The starting design is an antibody Fv modelled against a DUF6881 domain-containing protein from Bacillota. Its heavy and light chains meet over a stretch of target helix and the loop that follows it.

Target sequence: MKEYIKLFWNHKLDKEPKVILYEVDVDNERLVSRAIDVYFDRSTNNVENFYAEVLEIAPIPKVEELNKGIWGTEIRACLIDKEEFDKTWINLIYDGTMM

Starting design: VH: QVQLVQSGAEVKKPGASVKVSCETSGYDFQNGAVSWVRQAPGHGLEWMGWIRTGKGHANYAQKLQGRVTMTTDTSTSTAYMELRSLRSDDTAVYYCARRDSKSPRKYYWGQGTLVTVSS VL: DIQMTQSPSSVSASVGDRVTITCRASQGIYENLAWFQHKPGKAPKLLIYAASKLDSGVPSRFSGSGSGTDFTLTISSLQPEDFATYYCQQFLLRTLTFGQGTRLEIK

Predicted starting complex, target first:
């Protein structure tokens, strides 16, 4: 089962993504299978082999926990559907909210 | 099977640059990332950044922004880390590392490259 | 960057001892923490991921606990091969930070 999470990251760093879209494999320890980094200019970067591209394994919490600030108060999140994730993945531009 | 072979030790003066190479064999180079980690004598491991081998996109540790550049050469399956404006506290063993694309709990590390910065 | 502070900086212990090493994050990181063992001349070895989950092939005498900001690595009965430096590592939002390390020495 897959779950799709949009994460809003409130920061002032111009080289880090403002929004991150996660494809979460709920049946595999809530590990990320794909991710999309969304930058301030709405350009995107697809992350296909998430754990092959980093040194550590870290599951993604449920949206309700993220919104309680377990990753800090600069983070908000919501669920999205697969269609929104796949559209962004294919189009390489993000047309959603940036809040 | 998978091997990461790094370039040899270097001695540099303050203000110079160093470029360390990390050649990958036995692995599809374009389907992952290479992380760079260093350890100064008497200190702990410090993550420097990572680069996606296929796309060439890099993320750097905040305190190294502006001094480090990571690149790749897919034709030779090699990743590079260049550190500029060297200081004596950049003396360290520099490691490249990556995860297996098929077995994400497996880690591969290079043998380390000693960079000595002395006046 | 998120700062990771380990305690103690070093510990002297005997074979068979129970050893506890702590790690504190400068902000909440949930369970986004790993523990590594590092011996001179060898690459670091992953022991614990997601704060408490034992990596494949790691002896059951190793355990991890904690969430949020305070984390603990425990070795329940120290063996000769466990003398090493231990690092915690966080991964939150595309960056990594290591703790400064805890050197575990034979008494």
């Amino acid at each position: 089962m897959k779950e799709y999470i949009k994460l809003f990251w409130n920061h002032k760093l111009d080289k880090e993504p403002k929004v991150i879209l996660y494809e979460v494999d709920v049946d595999n320890e809530r590990l990320v299978s794909r991710a999309i980094d969304v930058y301030f200019d709405r350009s995107t970067n697809n992350v296909e082999n998430f754990y092959a591209e980093v040194l550590e394994i870290a599951p993604i919490p449920k949206v309700e926990e993220l919104n309680k600030g377990i990753w800090g108060t600069e983070i908000r999140a919501c669920l999205i559907d697969k269609e929104e994730f796949d559209k962004t993945w294919i189009n390489l531009i993000y047309d959603g909210t940036m809040m | 099977q998978v091997q990461l072979v790094q370039s040899g030790a270097e001695v540099k003066k303050p203000g110079a640059s160093v470029k360390v190479s990390c050649e990958t064999s036995g692995y599809d180079f374009q389907n992952g990332a290479v992380s760079w980690v260093r350890q100064a004598p008497g200190h702990g491991l410090e993550w420097m950044g990572w680069i996606r081998t296929g796309k060439g996109h890099a993320n750097y540790a905040q305190k190294l922004q502006g001094r480090v550049t990571m690149t790749t050469d897919t034709s030779t399956s090699t990743a590079y880390m260049e550190l500029r404006s060297l200081r004596s506290d950049d003396t360290a063993v520099y490691y490249c590392a990556r995860r297996d694309s098929k077995s994400p709990r497996k880690y591969y590390w290079g043998q380390g490259t000693l960079v000595t910065v002395s006046s | 960057d998120i700062q990771m502070t380990q305690s103690p900086s070093s510990v002297s212990a005997s074979v068979g001892d129970r050893v506890t090493i702590t790690c504190r994050a400068s902000q909440g990181i949930y369970e986004n923490l790993a523990w590594f063992q590092h011996k001179p001349g060898k690459a670091p070895k992953l022991l614990i991921y997601a704060a408490s989950k034992l990596d494949s092939g790691v002896p059951s005498r190793f355990s991890g606990s904690g969430s949020g900001t305070d984390f603990t690595l425990t070795i329940s009965s120290l063996q000769p091969e466990d003398f090493a430096t231990y690092y915690c590592q966080q991964f939150l939002l595309r960056t990594l930070t290591f703790g400064q390390g805890t050197r575990l020495e034979i008494k």

Binder residues carry the prefix H: or L: and are numbered sequentially along each chain; target residues have no prefix. The heavy chain covers Tyr51 to Ile57, while the light chain reaches from Ile57 to Trp71 and Trp9. Every structure and outcome here is computed, and none has been confirmed by experiment.

## Candidate 1

In H:Arg99→Pro/L:Glu31→Lys, the CDR-H3 arginine packs against Tyr51, Leu55 and Ile57 and makes backbone hydrogen bonds with the first two; the CDR-L1 glutamate has no steady contact. Does the variant match, exceed or fall short of the starting design's binding?

It exceeds it in the prediction and becomes the running best. H:Pro99 rests on Ala52 and Leu55, and L:Lys31 grazes Ala58. A nonpolar ring may suit this patch, or lysine the acidic target, but their effects cannot be separated.

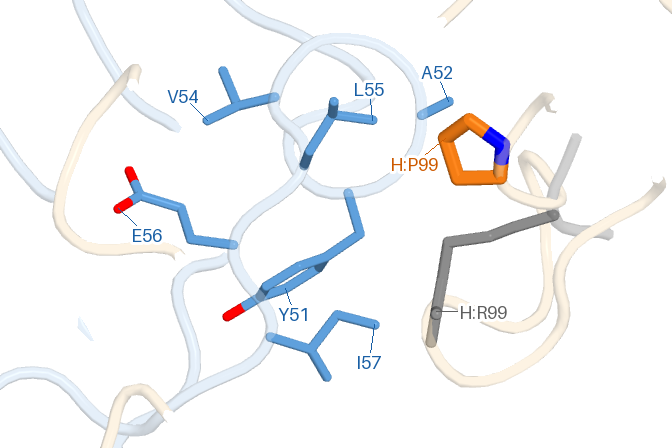
H:Arg99→Pro near Ala52, Leu55 and Ile57, with the old side chain gray, the new one orange and target residues blue. Throughout, dashed lines are the polar contacts of just the one model drawn; the discussion ignores those that don't recur across predictions.

## Candidate 2

H:Tyr107→Glu replaces a CDR-H3 ring lying against Leu55. Would this bind more weakly or more strongly than the running best?

Probably neither; the two are predicted to be roughly equal, and the running best stands. The glutamate makes no steady contact, suggesting that the ring contributes little.

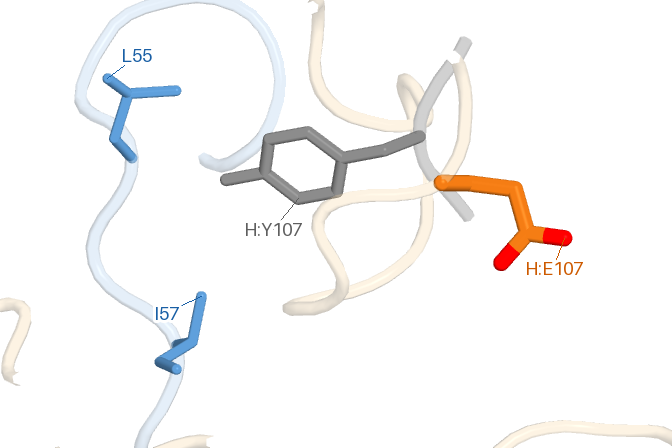
H:Tyr107→Glu near Leu55 and Ile57.

## Candidate 3

H:Trp50→Tyr/L:Phe91→Tyr/L:Leu96→Met alters a CDR-H2 tryptophan on Glu53, Val54 and Leu55, a CDR-L3 phenylalanine on Glu56, and a leucine with no steady contact. Is this a gain or a loss for binding?

It is a predicted gain, and all three edits carry forward. H:Tyr50 only brushes the target, but L:Met96 reaches Leu55, and L:Tyr91 packs on Glu56 and Ile57 while hydrogen bonding to the Ile57 backbone. The added hydroxyl and flexible methionine plausibly fit this loop better, though neither is tested alone.

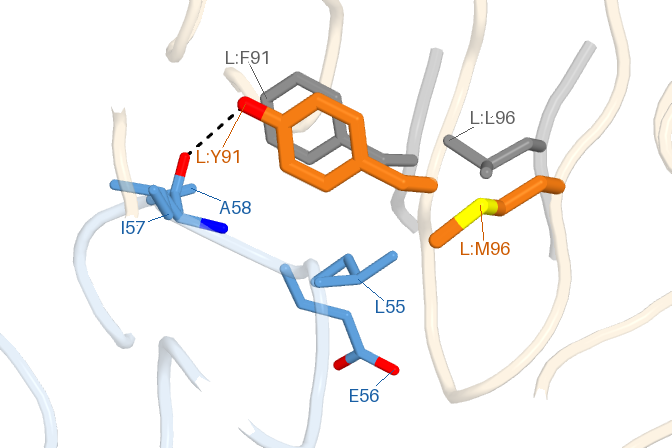
L:Phe91→Tyr/L:Leu96→Met beside Leu55, Glu56 and Ile57.

## Candidate 4

L:Arg94→Met replaces a CDR-L3 residue that forms salt bridges with Asp37 and Glu56 and lies against Trp9, Pro17 and Val54. Does it hurt or help binding?

It hurts predicted binding badly and is dropped. The complex can no longer be modelled with confidence. Methionine offers a nonpolar stem but no positive tip, which this acidic site probably needs.

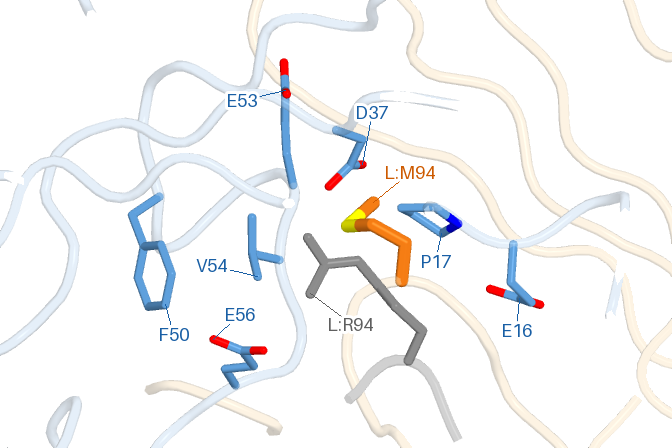
L:Arg94→Met near Asp37, Val54 and Glu56.

## Candidate 5

L:Gly28→Leu adds a side chain where CDR-L1 skims Ile70, Trp71 and Gly72. Does it weaken or strengthen the binder's grip?

It greatly weakens the modelled grip and is set aside. Leucine still only skims that loop, while L:Tyr30 loses Pro59 and the L:Arg94 backbone loses its hydrogen bond to Glu56. CDR-L1 may depend on glycine's small size or backbone freedom.

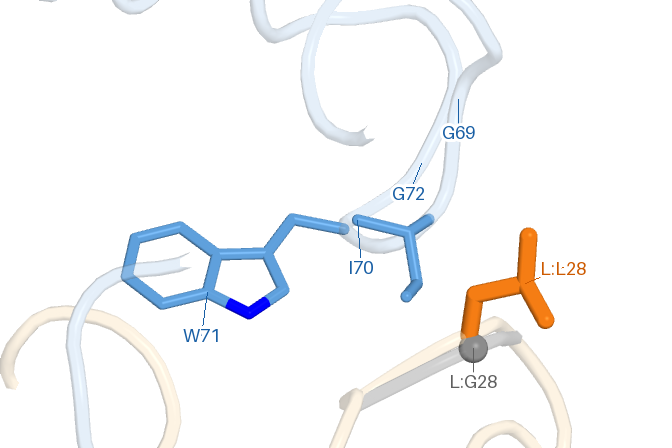
L:Gly28→Leu beside Ile70, Trp71 and Gly72.

## Candidate 6

In H:Ser35→Leu/L:Ile29→Val, the CDR-H1 serine lightly touches Leu55, and the CDR-L1 isoleucine grazes Ile70 and Trp71. Does the variant retain, exceed or fall short of the running best's binding?

It falls far short in the prediction and is discarded. Neither new residue holds a contact, and H:Pro99 loses Leu55. Such small contacts hardly explain the drop; either edit might disturb the packing beneath the binding loops.

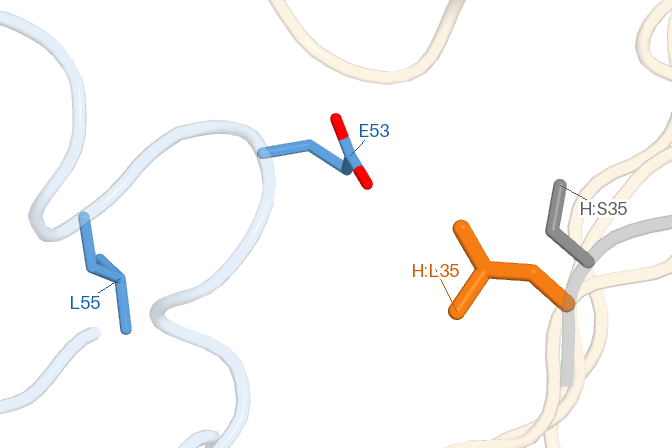
H:Ser35→Leu near Glu53 and Leu55.

## Candidate 7

L:Tyr49→Lys changes a framework ring resting on Ile57. Would binding be weaker or stronger?

Weaker, the prediction says, so tyrosine stays. Lysine still reaches Ile57, but a slender, charged chain probably covers this hydrophobic residue less well than a ring.

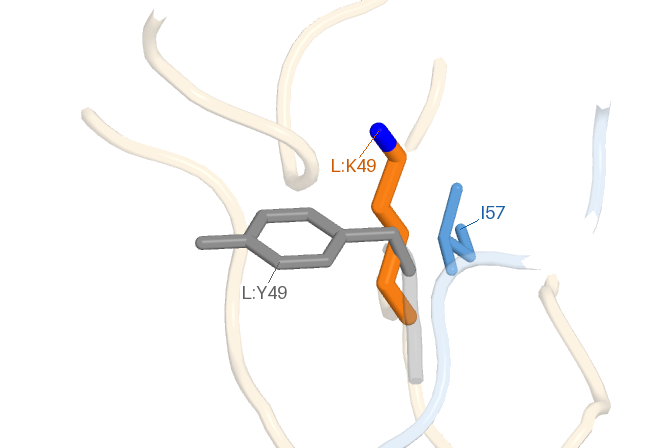
L:Tyr49→Lys beside Ile57.

## Candidate 8

L:Ala50→Phe enlarges a CDR-L2 residue in light contact with Ile57 and Ala58. Is that a gain or a loss?

It is seemingly a loss in computed binding, so alanine remains. Phenylalanine packs against Ala58 and Pro59, but L:Tyr30 loses Pro59 and H:Ser101 loses its hydrogen bond to Asn49. The extra bulk may displace existing contacts.

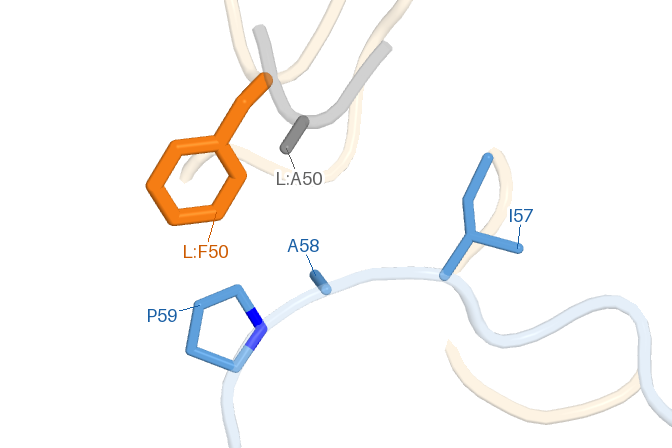
L:Ala50→Phe near Ile57, Ala58 and Pro59.

## Candidate 9

H:Asn31→Asp/H:Pro99→Arg/L:Tyr91→Ser changes a CDR-H1 asparagine grazing Asn49, Ala52 and Glu53, the proline on Ala52 and Leu55, and the tyrosine holding Glu56 and Ile57. Does the combination hurt or help?

It hurts predicted binding and is not kept. H:Asp31 hydrogen bonds to Asn49 and H:Arg99 lies on Leu55 and Ile57, but L:Ser91 scarcely reaches the target. Losing the tyrosine's packing and hydrogen bond is a likely cost, though any of the three edits could contribute.

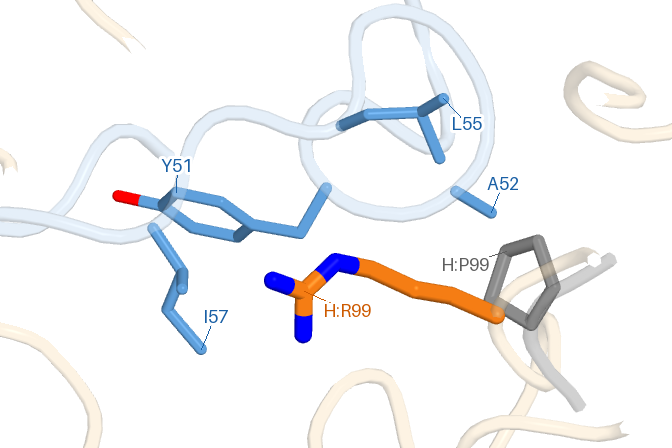
H:Pro99→Arg near Ala52, Leu55 and Ile57.

## Candidate 10

L:Leu92→Val shortens a CDR-L3 side chain lying on Trp71. Does the grip weaken or strengthen?

The modelled grip weakens, and leucine stays. Valine still meets Trp71, and L:Asn32 gains a hydrogen bond to it, so the contacts offer no clear explanation. Leucine's longer reach may cover the ring better.

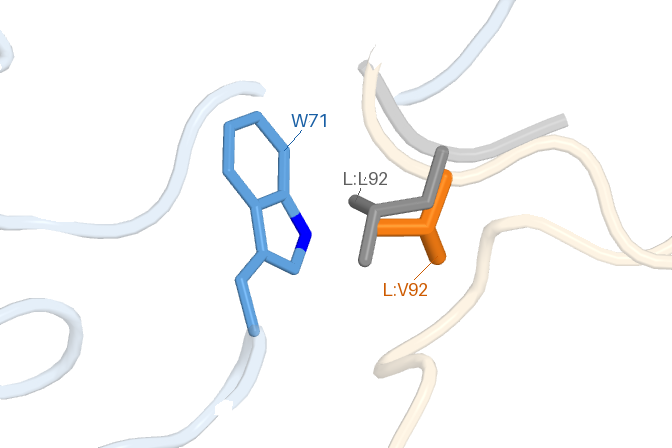
L:Leu92→Val beside Trp71.

## Candidate 11

H:Arg105→Asp reverses the charge of a CDR-H3 residue that now only brushes Ile57. Does the variant match, exceed or fall short of the running best?

It exceeds it in predicted binding and takes its place. Aspartate has no steady contact, but H:Pro104 gains Ile57 and L:Lys31 gains Pro59, while L:Leu93 loses Ile75. The benefit is probably indirect, perhaps from the loops settling differently.

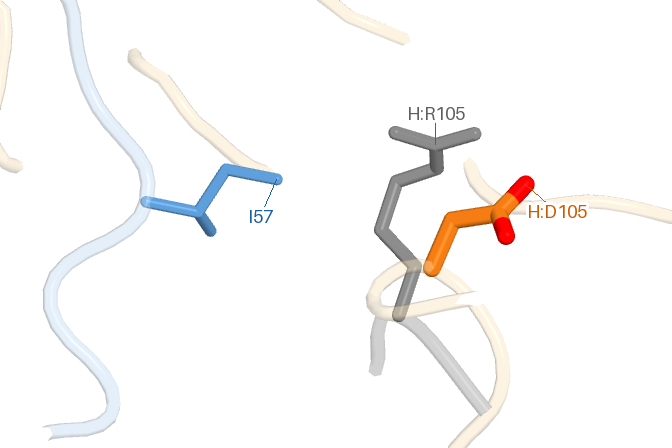
H:Arg105→Asp near Ile57.

## Candidate 12

L:Asn32→Tyr puts a ring where a small CDR-L1 side chain packs against Ala58. Would it bind more weakly or more strongly?

Much more weakly, by prediction, and the edit is dropped. No reliable bound arrangement emerges. There may simply be no room for tyrosine against this target loop.

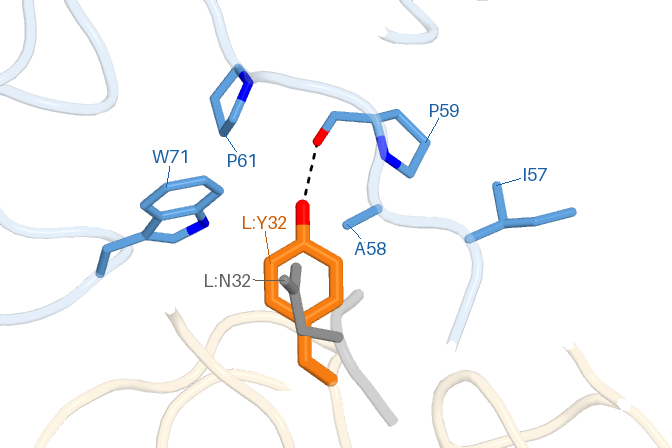
L:Asn32→Tyr near Ala58, Pro59 and Trp71.

## Candidate 13

In H:Pro99→Met/H:Ser101→Pro, the CDR-H3 proline touches Leu55, and the serine's backbone hydrogen bonds to Asn49. Is the pair a gain or a loss?

It is a computed gain, giving a new running best. H:Met99 spans Leu55 and Ile57, and H:Pro101 rests on Tyr51 and Ala52, although H:Pro104 loses Tyr51 and Ile57. Together, the new side chains seem to cover this largely nonpolar surface better.

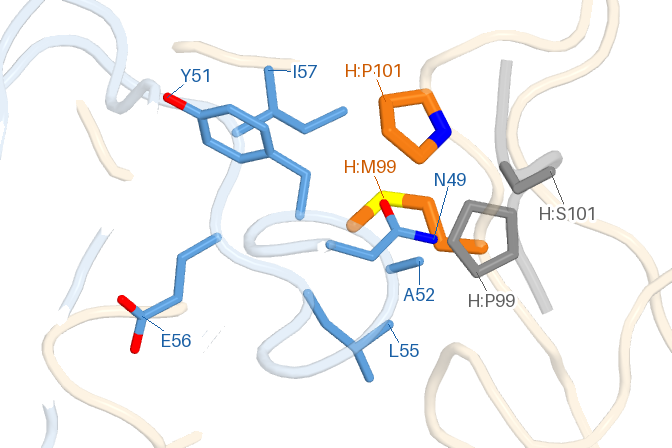
H:Pro99→Met/H:Ser101→Pro near Tyr51, Ala52, Leu55 and Ile57.

## Candidate 14

L:Tyr91→Asn/L:Thr95→Arg replaces the tyrosine on Glu56 and Ile57 and a CDR-L3 threonine with no steady contact. Does this hurt or help?

It hurts in the prediction, so neither edit is kept. L:Arg95 reaches Leu13, but L:Asn91 retains only Glu56. As with serine earlier, a short replacement gives up the hold on Ile57, a plausible cause that neither candidate isolates.

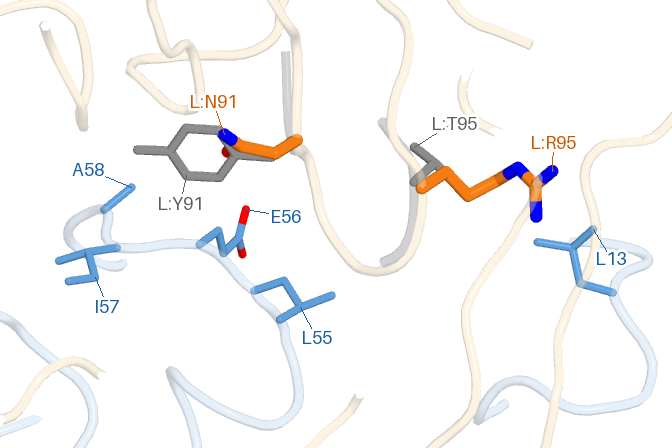
L:Tyr91→Asn/L:Thr95→Arg near Leu13, Glu56 and Ile57.

## Candidate 15

H:Arg52→Glu reverses a CDR-H2 charge that pairs with Asp37. Does it weaken or strengthen the grip?

It weakens the predicted grip, so arginine remains. Glutamate hydrogen bonds to Asn45 but sits close to Asp37 and Glu53, probably trading attraction for repulsion.

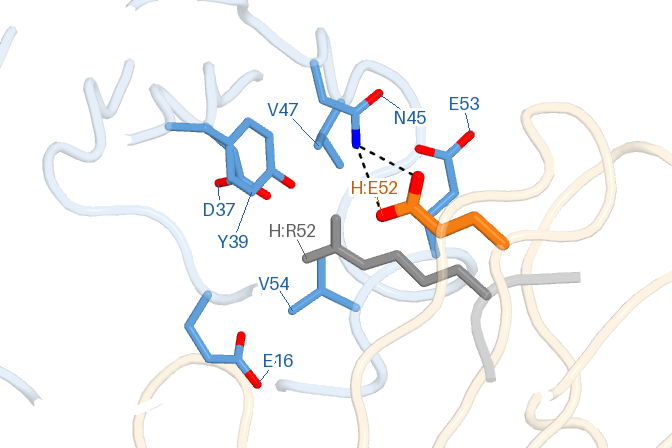
H:Arg52→Glu near Asp37, Asn45 and Glu53.

## Candidate 16

L:Ile29→Ala/L:Arg94→Gln changes the isoleucine grazing Ile70 and Trp71 and the arginine that now forms salt bridges with Glu16, Asp37 and Glu56. Does the variant retain, exceed or fall short of the running best's binding?

It is predicted to fall far short and is discarded. Its placement on the target is uncertain. Neutral glutamine cannot form those salt bridges, echoing methionine, though shrinking L:Ile29 may also matter.

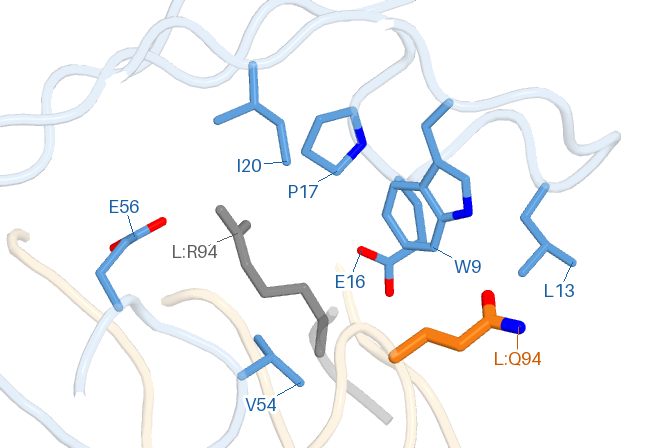
L:Arg94→Gln near Trp9, Glu16 and Glu56.

## Candidate 17

H:Lys106→Arg/L:Arg94→Lys exchanges basic residues at a CDR-H3 position on Ile57 and at the site among Glu16, Asp37 and Glu56. Would binding be weaker or stronger?

Far weaker, according to the prediction, and the running best stands. H:Arg106 leaves Ile57 and only grazes Tyr51. L:Lys94 still pairs with Asp37 and Glu56 but loses the Glu16 salt bridge, the Val54 contact and its backbone hydrogen bond. Arginine's broad tip may matter as well as its charge, although the heavy-chain edit could share the blame.

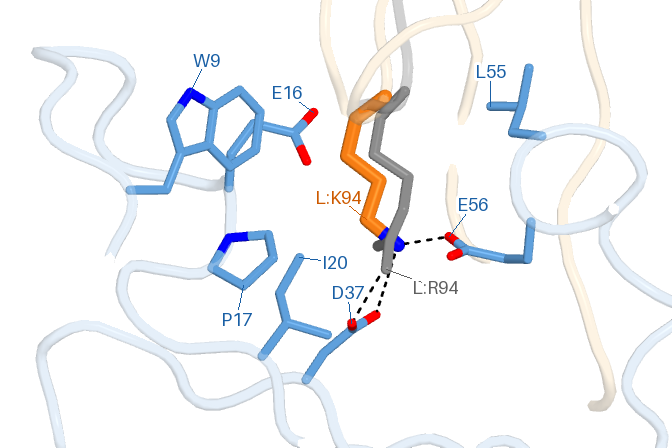
L:Arg94→Lys near Glu16, Asp37 and Glu56.

## What this target wants

The overall best is candidate 13, which has a confidently modelled interface and is predicted to bind far better than the start. It carries H:Trp50→Tyr/H:Arg99→Met/H:Ser101→Pro/H:Arg105→Asp and L:Glu31→Lys/L:Phe91→Tyr/L:Leu96→Met.

Final design: VH: QVQLVQSGAEVKKPGASVKVSCETSGYDFQNGAVSWVRQAPGHGLEWMGYIRTGKGHANYAQKLQGRVTMTTDTSTSTAYMELRSLRSDDTAVYYCARMDPKSPDKYYWGQGTLVTVSS VL: DIQMTQSPSSVSASVGDRVTITCRASQGIYKNLAWFQHKPGKAPKLLIYAASKLDSGVPSRFSGSGSGTDFTLTISSLQPEDFATYYCQQYLLRTMTFGQGTRLEIK

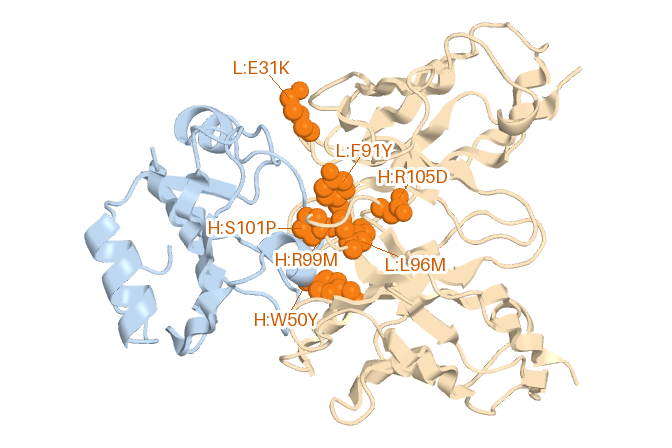
The whole final complex, with the target pale blue, the binder pale orange and side chains that differ from the start as orange spheres.

The predictions favor arginine at L:94, among Glu16, Asp37 and Glu56, and at H:52, facing Asp37. Over Tyr51, Ala52, Leu55 and Ile57 they favor nonpolar cover, supplied by H:Met99, H:Pro101 and L:Met96, all introduced alongside other edits. They also favor tyrosines at L:49 and L:91 against Ile57, the latter bonding to its backbone, and leucine at L:92 on Trp71.

They disfavor added bulk at L:28, L:32 and L:50, an acid at H:52, and every replacement tried for L:Arg94. Both candidates that shrink L:Ile29 also fare badly, though each includes a second edit. Acids are tolerated at H:107 and favored at H:105, where they make no steady contact with the target.